The starting design is a 69-residue helical minibinder set against the intimin-binding domain of Tir from Escherichia coli.

Target sequence: TTTDPDQAANAAESATKDQLTQEAFKNPENQKVNIDANGNAIPSGELKDDIVEQIAQQAKGAGEVARQQAVESNAQA

Starting design: SSSDDRESLRLLAQANQALIAAQRSKDKKSKEKALREARKAVDELERRGPPESFRVFFEILKRNIARLS

Structure prediction before any mutation:
Amino acid sequence: TTTDPDQAANAAESATKDQLTQEAFKNPENQKVNIDANGNAIPSGELKDDIVEQIAQQAKGAGEVARQQAVESNAQA
Amino acid sequence: SSSDDRESLRLLAQANQALIAAQRSKDKKSKEKALREARKAVDELERRGPPESFRVFFEILKRNIARLS
Repeated sequence: TTTDPDQAANAAESATKDQLTQEAFKNPENQKVNIDANGNAIPSGELKDDIVEQIAQQAKGAGEVARQQAVESNAQA
Repeated sequence: SSSDDRESLRLLAQANQALIAAQRSKDKKSKEKALREARKAVDELERRGPPESFRVFFEILKRNIARLS
């Protein structure tokens, strides 16, 4: 079976990013904070910058592994 | 060798999958178990020598495992 390496990379990157982003939102400590009318810190609905960067780095790497796996699989066909 | 390259890619994927499991774990024991699996894959990659084209990703995996440990 021939696999498009770009499609494989994009799929793996997107899946990893989606899984980790979904999981990150479950912990309010991963979100930037807003201050409500009573002075309380509440989650903003936006992830902290270092969490976003960590997710992006890991997802990109997963995509590149999938790309190379597809390249090598196609070379064997 | 192409079989060595395939095994290195498998280990990278395995380490990443275990790290994701650790990152998603809700309790300490499940997280520690997943981290041990991720570390095992990373240690094997270290012994084999990770492919140079994946050195940056390999270092990212090691760093993220350490941050959760």

The binder meets the target mainly through its first and third helices. Binder residues L9, L12, F54 and F57 gather around target V65, while binder N16 and Q23 hydrogen-bond to target Q58. Toward one end of the interface, binder R6 reaches target Q76. Toward the other, binder I20 and R24 lie against the target helix bearing T16, L20 and E23.

Every structure and binding outcome described here is predicted by computation, and none is measured. Each round makes one mutation in the binder and compares it with the baseline, the best design up to that point.

## Round 1: R6M

In the prediction, R6M appears to compromise binding severely. The arginine, early in helix 1, rests against target Q76 and hydrogen-bonds to it. With methionine, the binder cannot be placed reliably on the target. A plausible reason is that this nonpolar side chain cannot replace the hydrogen bond. The baseline keeps R6.

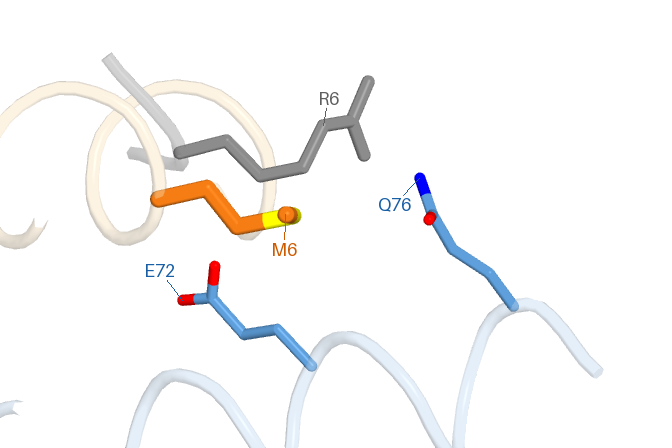
R6M overlaid on the earlier pose near target E72 and Q76, with the old side chain gray, the new one orange and target residues blue. Only one of the repeated predictions is pictured each time, with dashes for its possible hydrogen bonds; the text follows the consensus of the predictions, so the two can differ.

## Round 2: S53Q

In silico, the S53Q variant's affinity improves over the baseline. The serine, in the loop before helix 3, makes no lasting contact with the target. Glutamine is longer and just reaches target Q68. Extra reach toward a polar surface may help, though so light a touch is an incomplete explanation. S53Q enters the baseline.

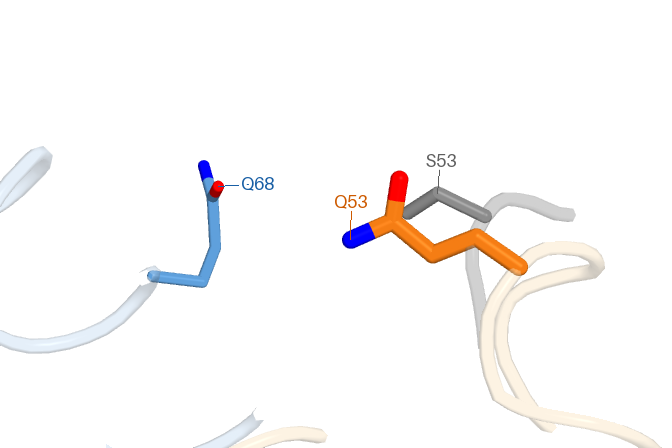
S53Q beside target Q68.

## Round 3: L9I

The bottom line on L9I is much poorer predicted binding. Leucine in helix 1 lies against target Q68 and Q69, and so does isoleucine, so the contacts do not explain the loss. Isoleucine branches closer to the backbone, which may suit the helix or the local fit less well. L9 stays.

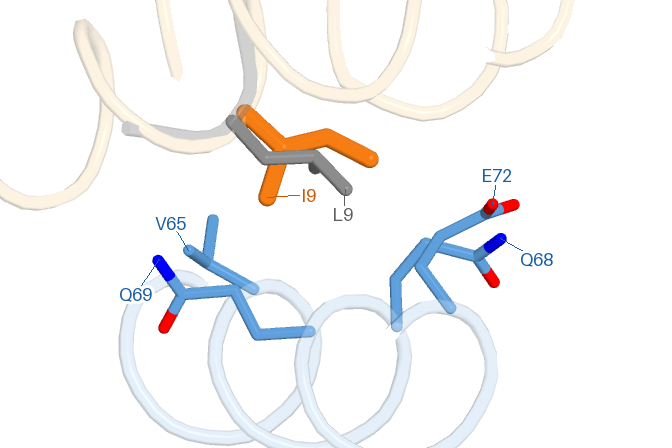
L9I with target V65, Q68, Q69 and E72.

## Round 4: E37T

One would expect the E37T variant to bind just about as tightly as the baseline. The position is on helix 2, where neither glutamate nor threonine keeps contact with the target. That distance probably explains why removing a charge matters so little. The mutation is not adopted.

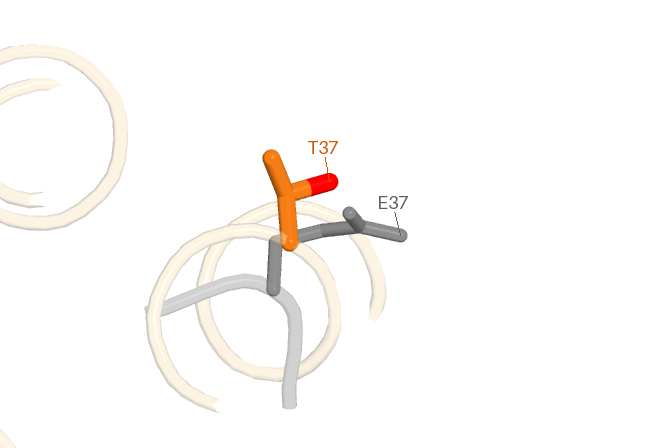
E37T, with no target residue near enough to be drawn.

## Round 5: L9K

The computed call for L9K is that binding is down. Lysine keeps leucine's contact with target Q68, adds a hydrogen bond to it and forms a salt bridge with target E72, but leaves target Q69. Binder N16 and Q53 also gain hydrogen bonds, to target T16 and Q68 respectively. These additions may not repay the cost of confining a flexible, charged side chain and stripping away its water. The baseline is unchanged.

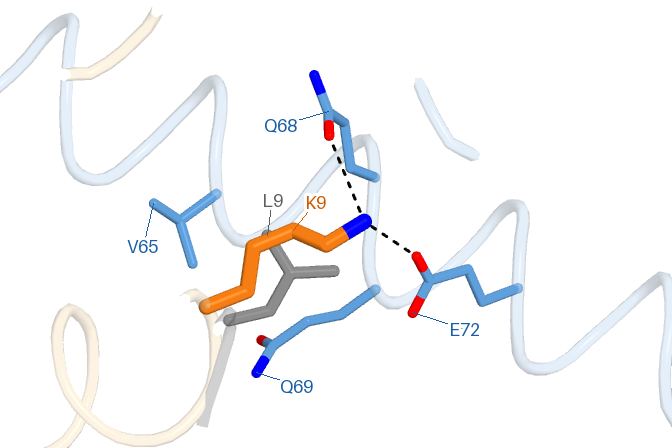
L9K among target V65, Q68, Q69 and E72.

## Round 6: F54Y

As modelled, F54Y appears to weaken binding. From the loop before helix 3, phenylalanine covers target E64, V65 and Q68. Tyrosine retains E64 and V65 but loses Q68, which suggests that the added hydroxyl is awkward to accommodate and shifts the ring. F54 is retained.

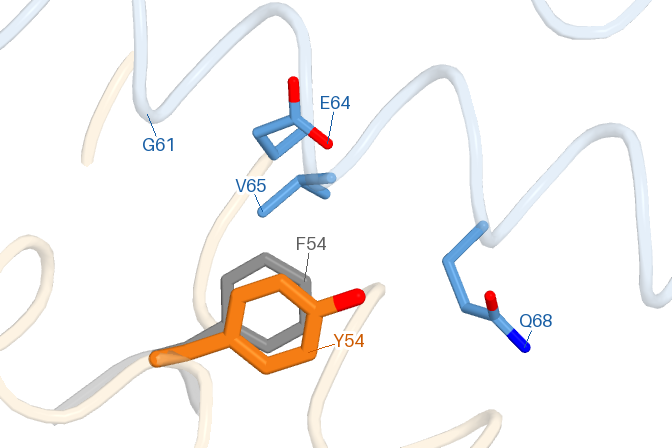
F54Y with target G61, E64, V65 and Q68.

## Round 7: R24T

The R24T variant's computed affinity rises above the baseline. Arginine, late in helix 1, lies along target Q19 and E23, whereas threonine touches only E23. Elsewhere, binder R6 regains its hydrogen bond to target Q76, and binder F57 loses a contact with target A62. A compact side chain with a methyl group may settle more easily here, although the contacts alone do not show why. R24T is carried forward.

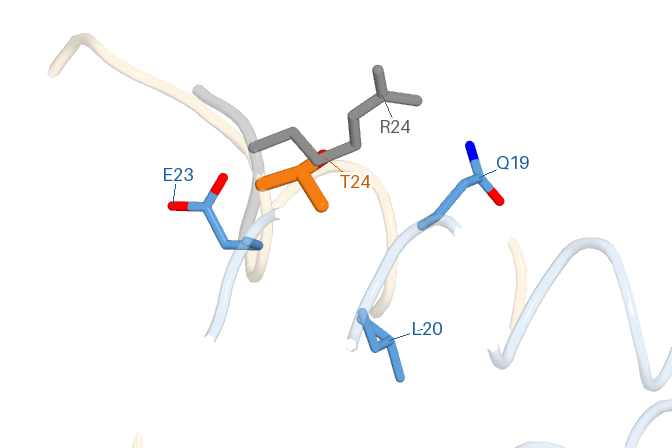
R24T facing target Q19, L20 and E23.

## Round 8: L12I

For L12I, the predicted result is far poorer binding. Leucine in helix 1 sits firmly on target V65, which isoleucine only grazes. Binder R6 also trades its packing against target E72 and its hydrogen bond to target Q76 for a salt bridge with E72. The two isomers are similarly hydrophobic, so shape is the likely issue: leucine's more distant branch seems better placed to cover the valine. L12 stays.

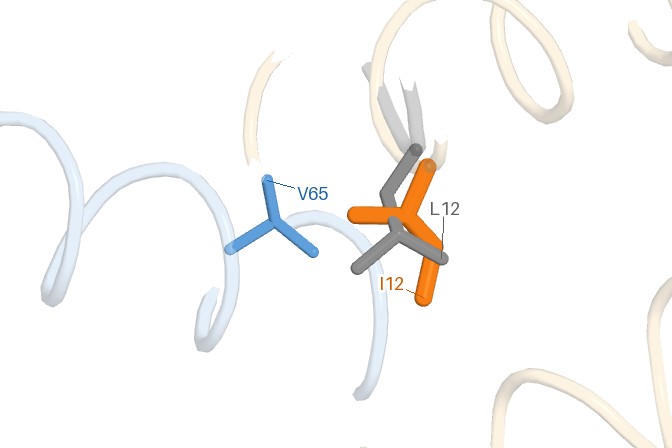
L12I next to target V65.

## Round 9: F57M

One would expect F57M to bind much more weakly than the baseline. The phenylalanine on helix 3 lies over target Q58, G61 and V65, and the methionine variant yields no trustworthy docked structure. Glycine has no side chain, so G61 leaves an opening on the target helix that a flat ring probably fills better than a narrow, flexible chain. The baseline keeps F57.

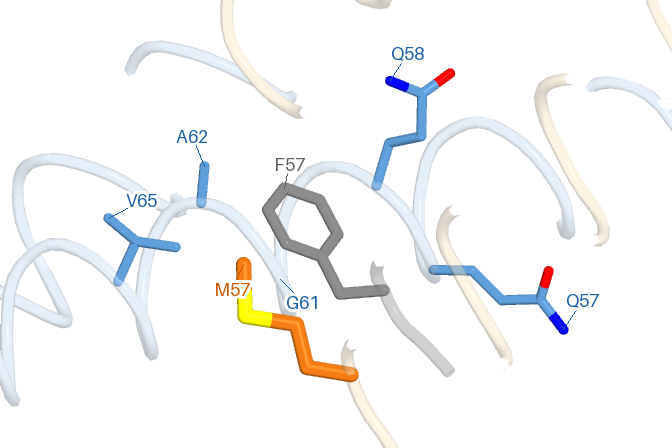
F57M with target Q57, Q58, G61, A62 and V65.

## Round 10: F54K

The prediction for F54K is that binding is sharply down. Once lysine replaces the ring that covers target E64, V65 and Q68, the binder's position becomes uncertain. Lysine could in principle pair with E64, but taken with F54Y, the result suggests that this site favors a wholly nonpolar ring. F54 remains.

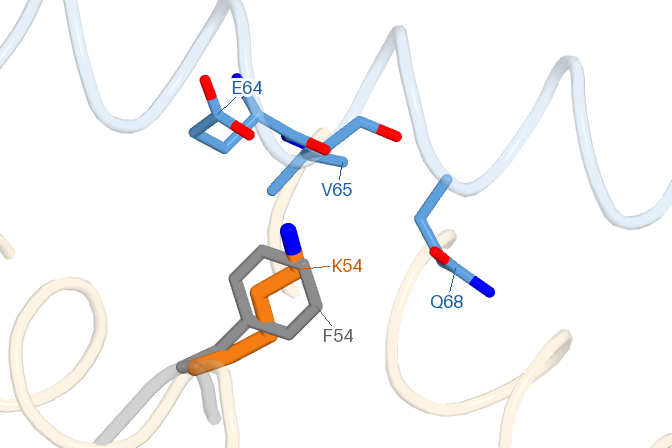
F54K overlaid on the earlier pose beside target E64, V65 and Q68.

## Round 11: L19A

In the model, L19A appears to damage binding badly. This helix 1 leucine only brushes target Q58 in the baseline, yet the alanine variant has no dependable binding arrangement. Such slight contact does not account for the loss. Leucine may also support the binder's own helices and so position its neighbors. L19 is kept.

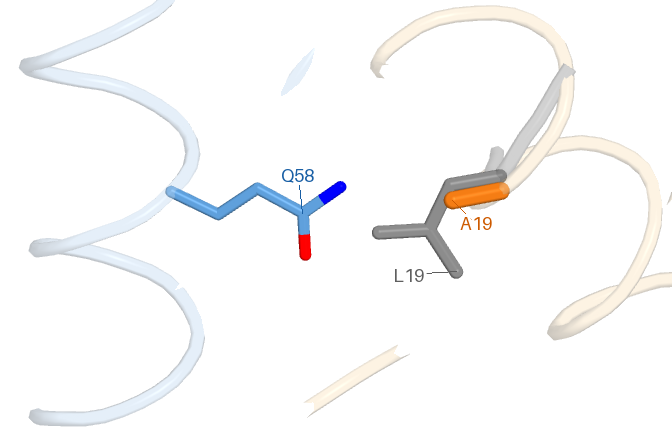
L19A overlaid on the earlier pose near target Q58.

## Round 12: T24N

In silico, the T24N variant's affinity declines relative to the baseline. Threonine rests on target E23, while asparagine only skims target Q19, E23 and K26.

The surroundings shift too. Binder I20, F57 and L61 gain contacts with target Q19, A62 and Q58 respectively, and binder K26 moves away from the like-charged target K26. However, binder Q23 loses both its packing on target L20 and its hydrogen bond to target Q58. Small size alone is apparently not enough at position 24, and T24 stays.

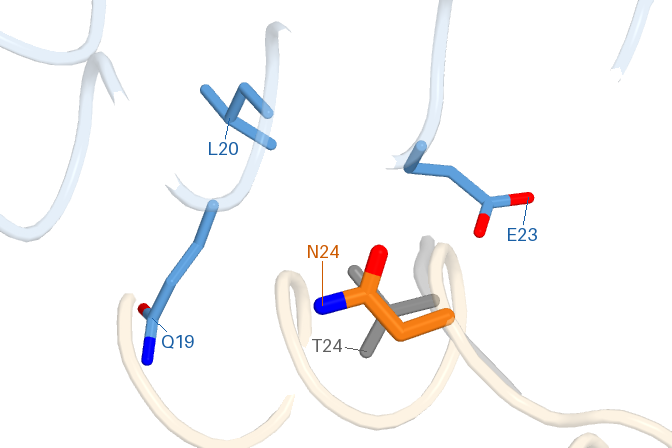
T24N with target Q19, L20 and E23.

## Round 13: I60F

The bottom line on I60F is improved predicted binding. Isoleucine on helix 3 contacts only target Q57, whereas phenylalanine spreads across target Q54, Q57 and Q58. Binder N64 switches its hydrogen bond from target Q58 to Q54, while binder I20 and F57 lose contact with target T16 and Q58 respectively. Glutamines offer methylene groups and flat amide faces to an aromatic ring, so broader packing is a likely source of the gain. I60F joins the baseline.

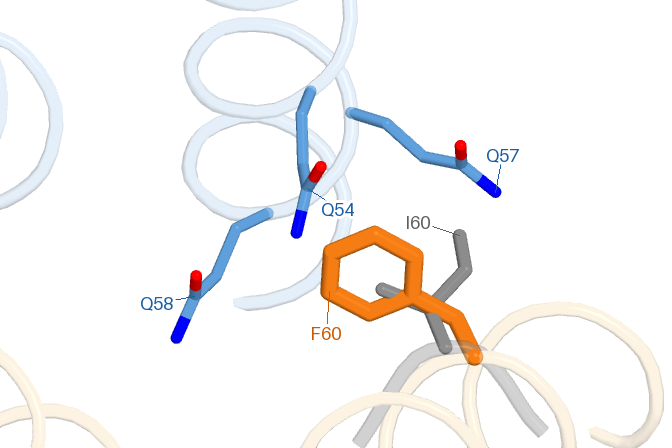
I60F against target Q54, Q57 and Q58.

## Round 14: F60N

The F60N variant would be expected to bind far more weakly than the baseline. Where the ring spans target Q54, Q57 and Q58, asparagine makes only glancing contact with Q57.

Binder I20 and F57 recover their contacts with target T16 and Q58, but binder T24 leaves target E23. Near target E72, binder R6 exchanges packing for a salt bridge, and the like-charged binder D5 moves away. The glutamine patch seems to reward broad coverage more than a small polar partner. F60 is retained.

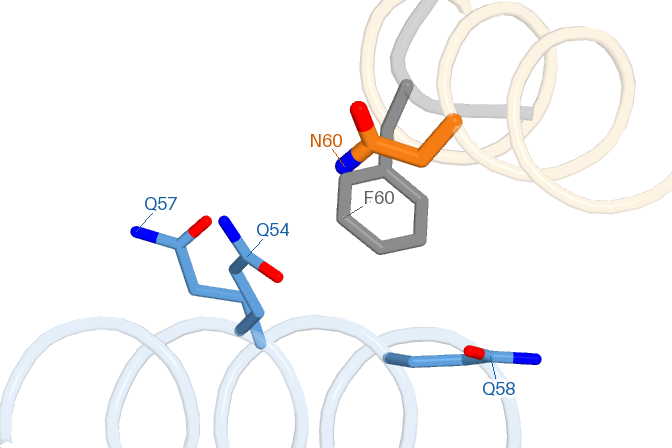
F60N with target Q54, Q57 and Q58.

## Round 15: L9H

The computed call for L9H is that binding is about flat. Leucine contacts target Q68 and Q69, while histidine lies against Q68 and E72 and hydrogen-bonds to E72. Binder F57 regains target Q58, and binder D5 is no longer close to target E72. The exchanges seem to balance, perhaps because a compact, largely neutral ring costs less to confine than lysine. The baseline keeps L9.

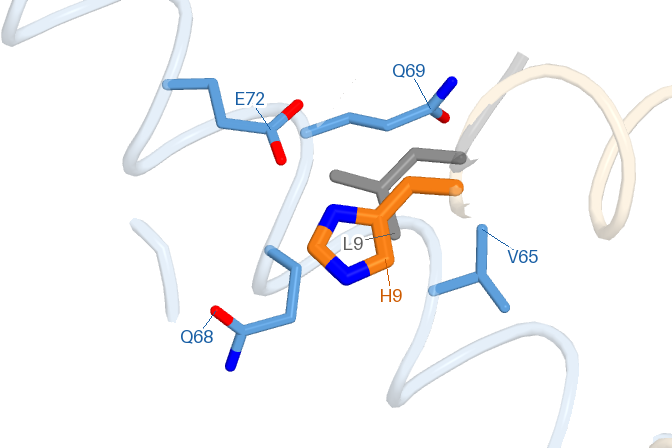
L9H near target V65, Q68, Q69 and E72.

## Round 16: A13E

In the prediction, A13E appears to be neutral. Alanine in helix 1 lightly touches target V65 and Q69, and glutamate instead hydrogen-bonds to Q69. Both groups can also bond to water, so the new pairing may bring little net benefit. A13 stays.

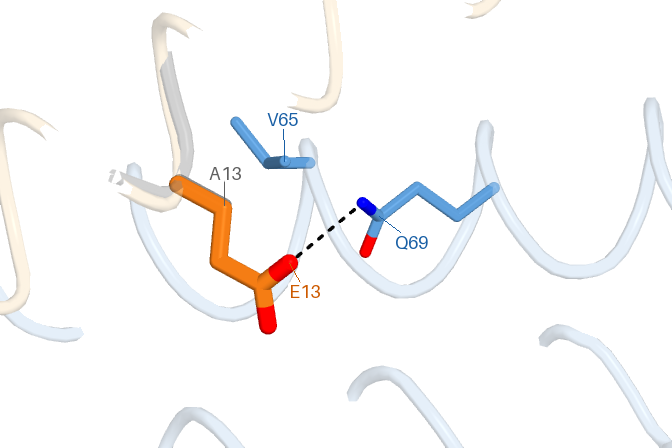
A13E beside target V65 and Q69.

## Round 17: Q23N

The Q23N variant's modelled affinity falls far below the baseline. The helix 1 glutamine leans on target L20 and hydrogen-bonds to target Q58, bridging two target helices. Asparagine has the same amide but is one methylene shorter, and it makes only faint contact with target L20, E23 and Q58. Reach therefore seems critical, and Q23 is kept.

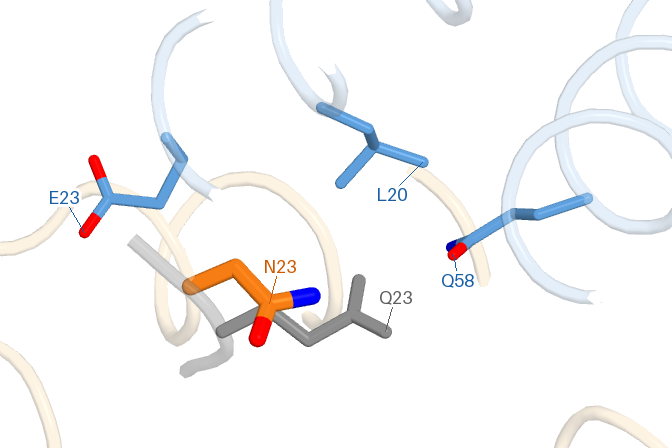
Q23N with target L20, E23 and Q58.

## Round 18: R6Q

For R6Q, the predicted result is binding essentially unaffected. In this baseline arginine lies against target E72, while glutamine hydrogen-bonds to target Q76. Set beside R6M, this suggests that the position needs hydrogen-bonding capacity more than positive charge. R6 remains.

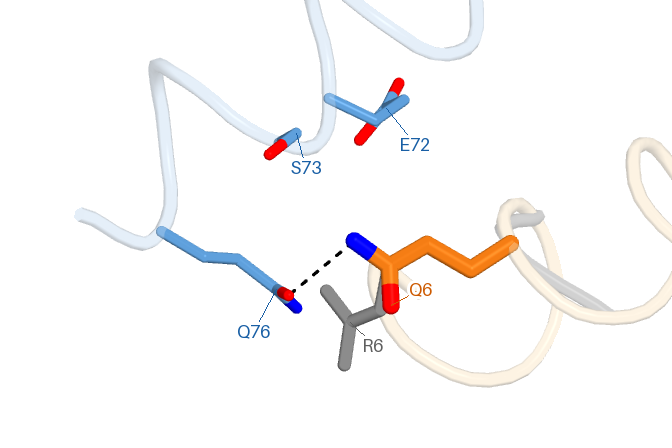
R6Q near target E72, S73 and Q76.

## Round 19: R67A

One would expect R67A to bind about as tightly as the baseline. This arginine, late in helix 3, hydrogen-bonds to target Q54 in the starting design but by now only grazes it. Alanine makes no sustained contact, so there is probably little to lose. The mutation is not adopted.

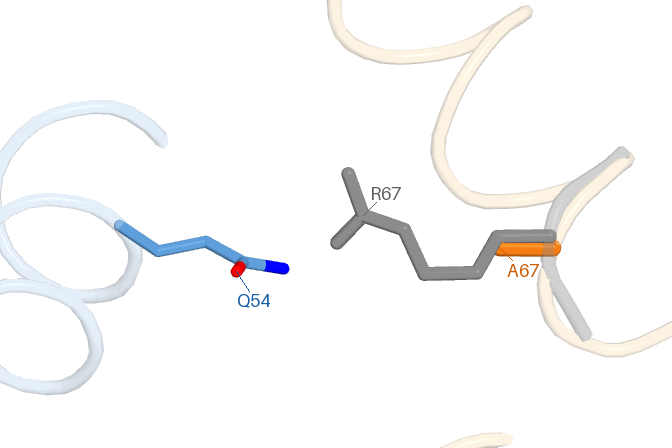
R67A beside target Q54.

## The final design

The best design overall is the one from round 13, carrying R24T, S53Q and I60F. It is predicted to bind far better than the starting design, and its interface is modelled with confidence.

Final design: SSSDDRESLRLLAQANQALIAAQTSKDKKSKEKALREARKAVDELERRGPPEQFRVFFEFLKRNIARLS

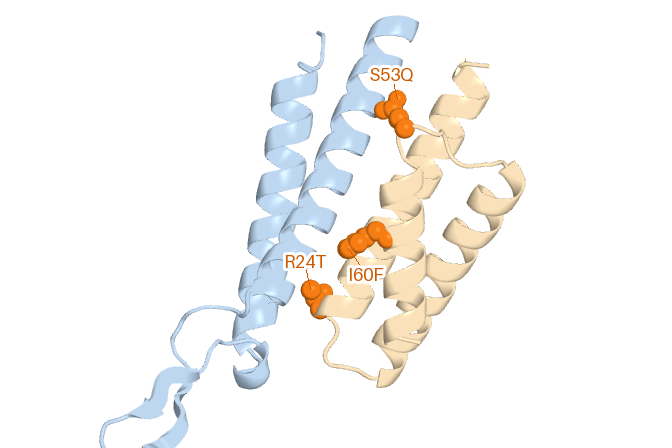
The final complex, with the target pale blue, the binder pale orange and the side chains that differ from the start as orange spheres.

## What this target wants

The predictions favor closely fitted nonpolar side chains along the target helix that runs from Q54 to Q69. Binder L12 and F54 cover target V65, binder F57 lies over target G61 and V65, and binder F60 spans target Q54, Q57 and Q58. Phenylalanine is the preferred residue among those tried at all three aromatic positions. Binder position 9 takes leucine or histidine, and L19 matters despite its slight contact.

Around this core, the predictions favor polar groups with the right reach. Binder Q23 needs its length to link target L20 and Q58, and position 6 accepts arginine or glutamine. Threonine does best at binder position 24, and glutamine outperforms serine at 53. Binder N16 and N64 hydrogen-bond to target Q58 and Q54 respectively, but their importance is untested. Positions 13, 37 and 67 tolerate the substitutions tried.

The changes to avoid are isoleucine at binder position 9 or 12, shortening L19 or Q23, methionine at 6 or 57, lysine at 9 or 54, tyrosine at 54, and asparagine at 24 or 60. Although the target surface is rich in polar residues, an added hydrogen bond or salt bridge does not by itself raise predicted affinity, and preserving the fit appears to count for more.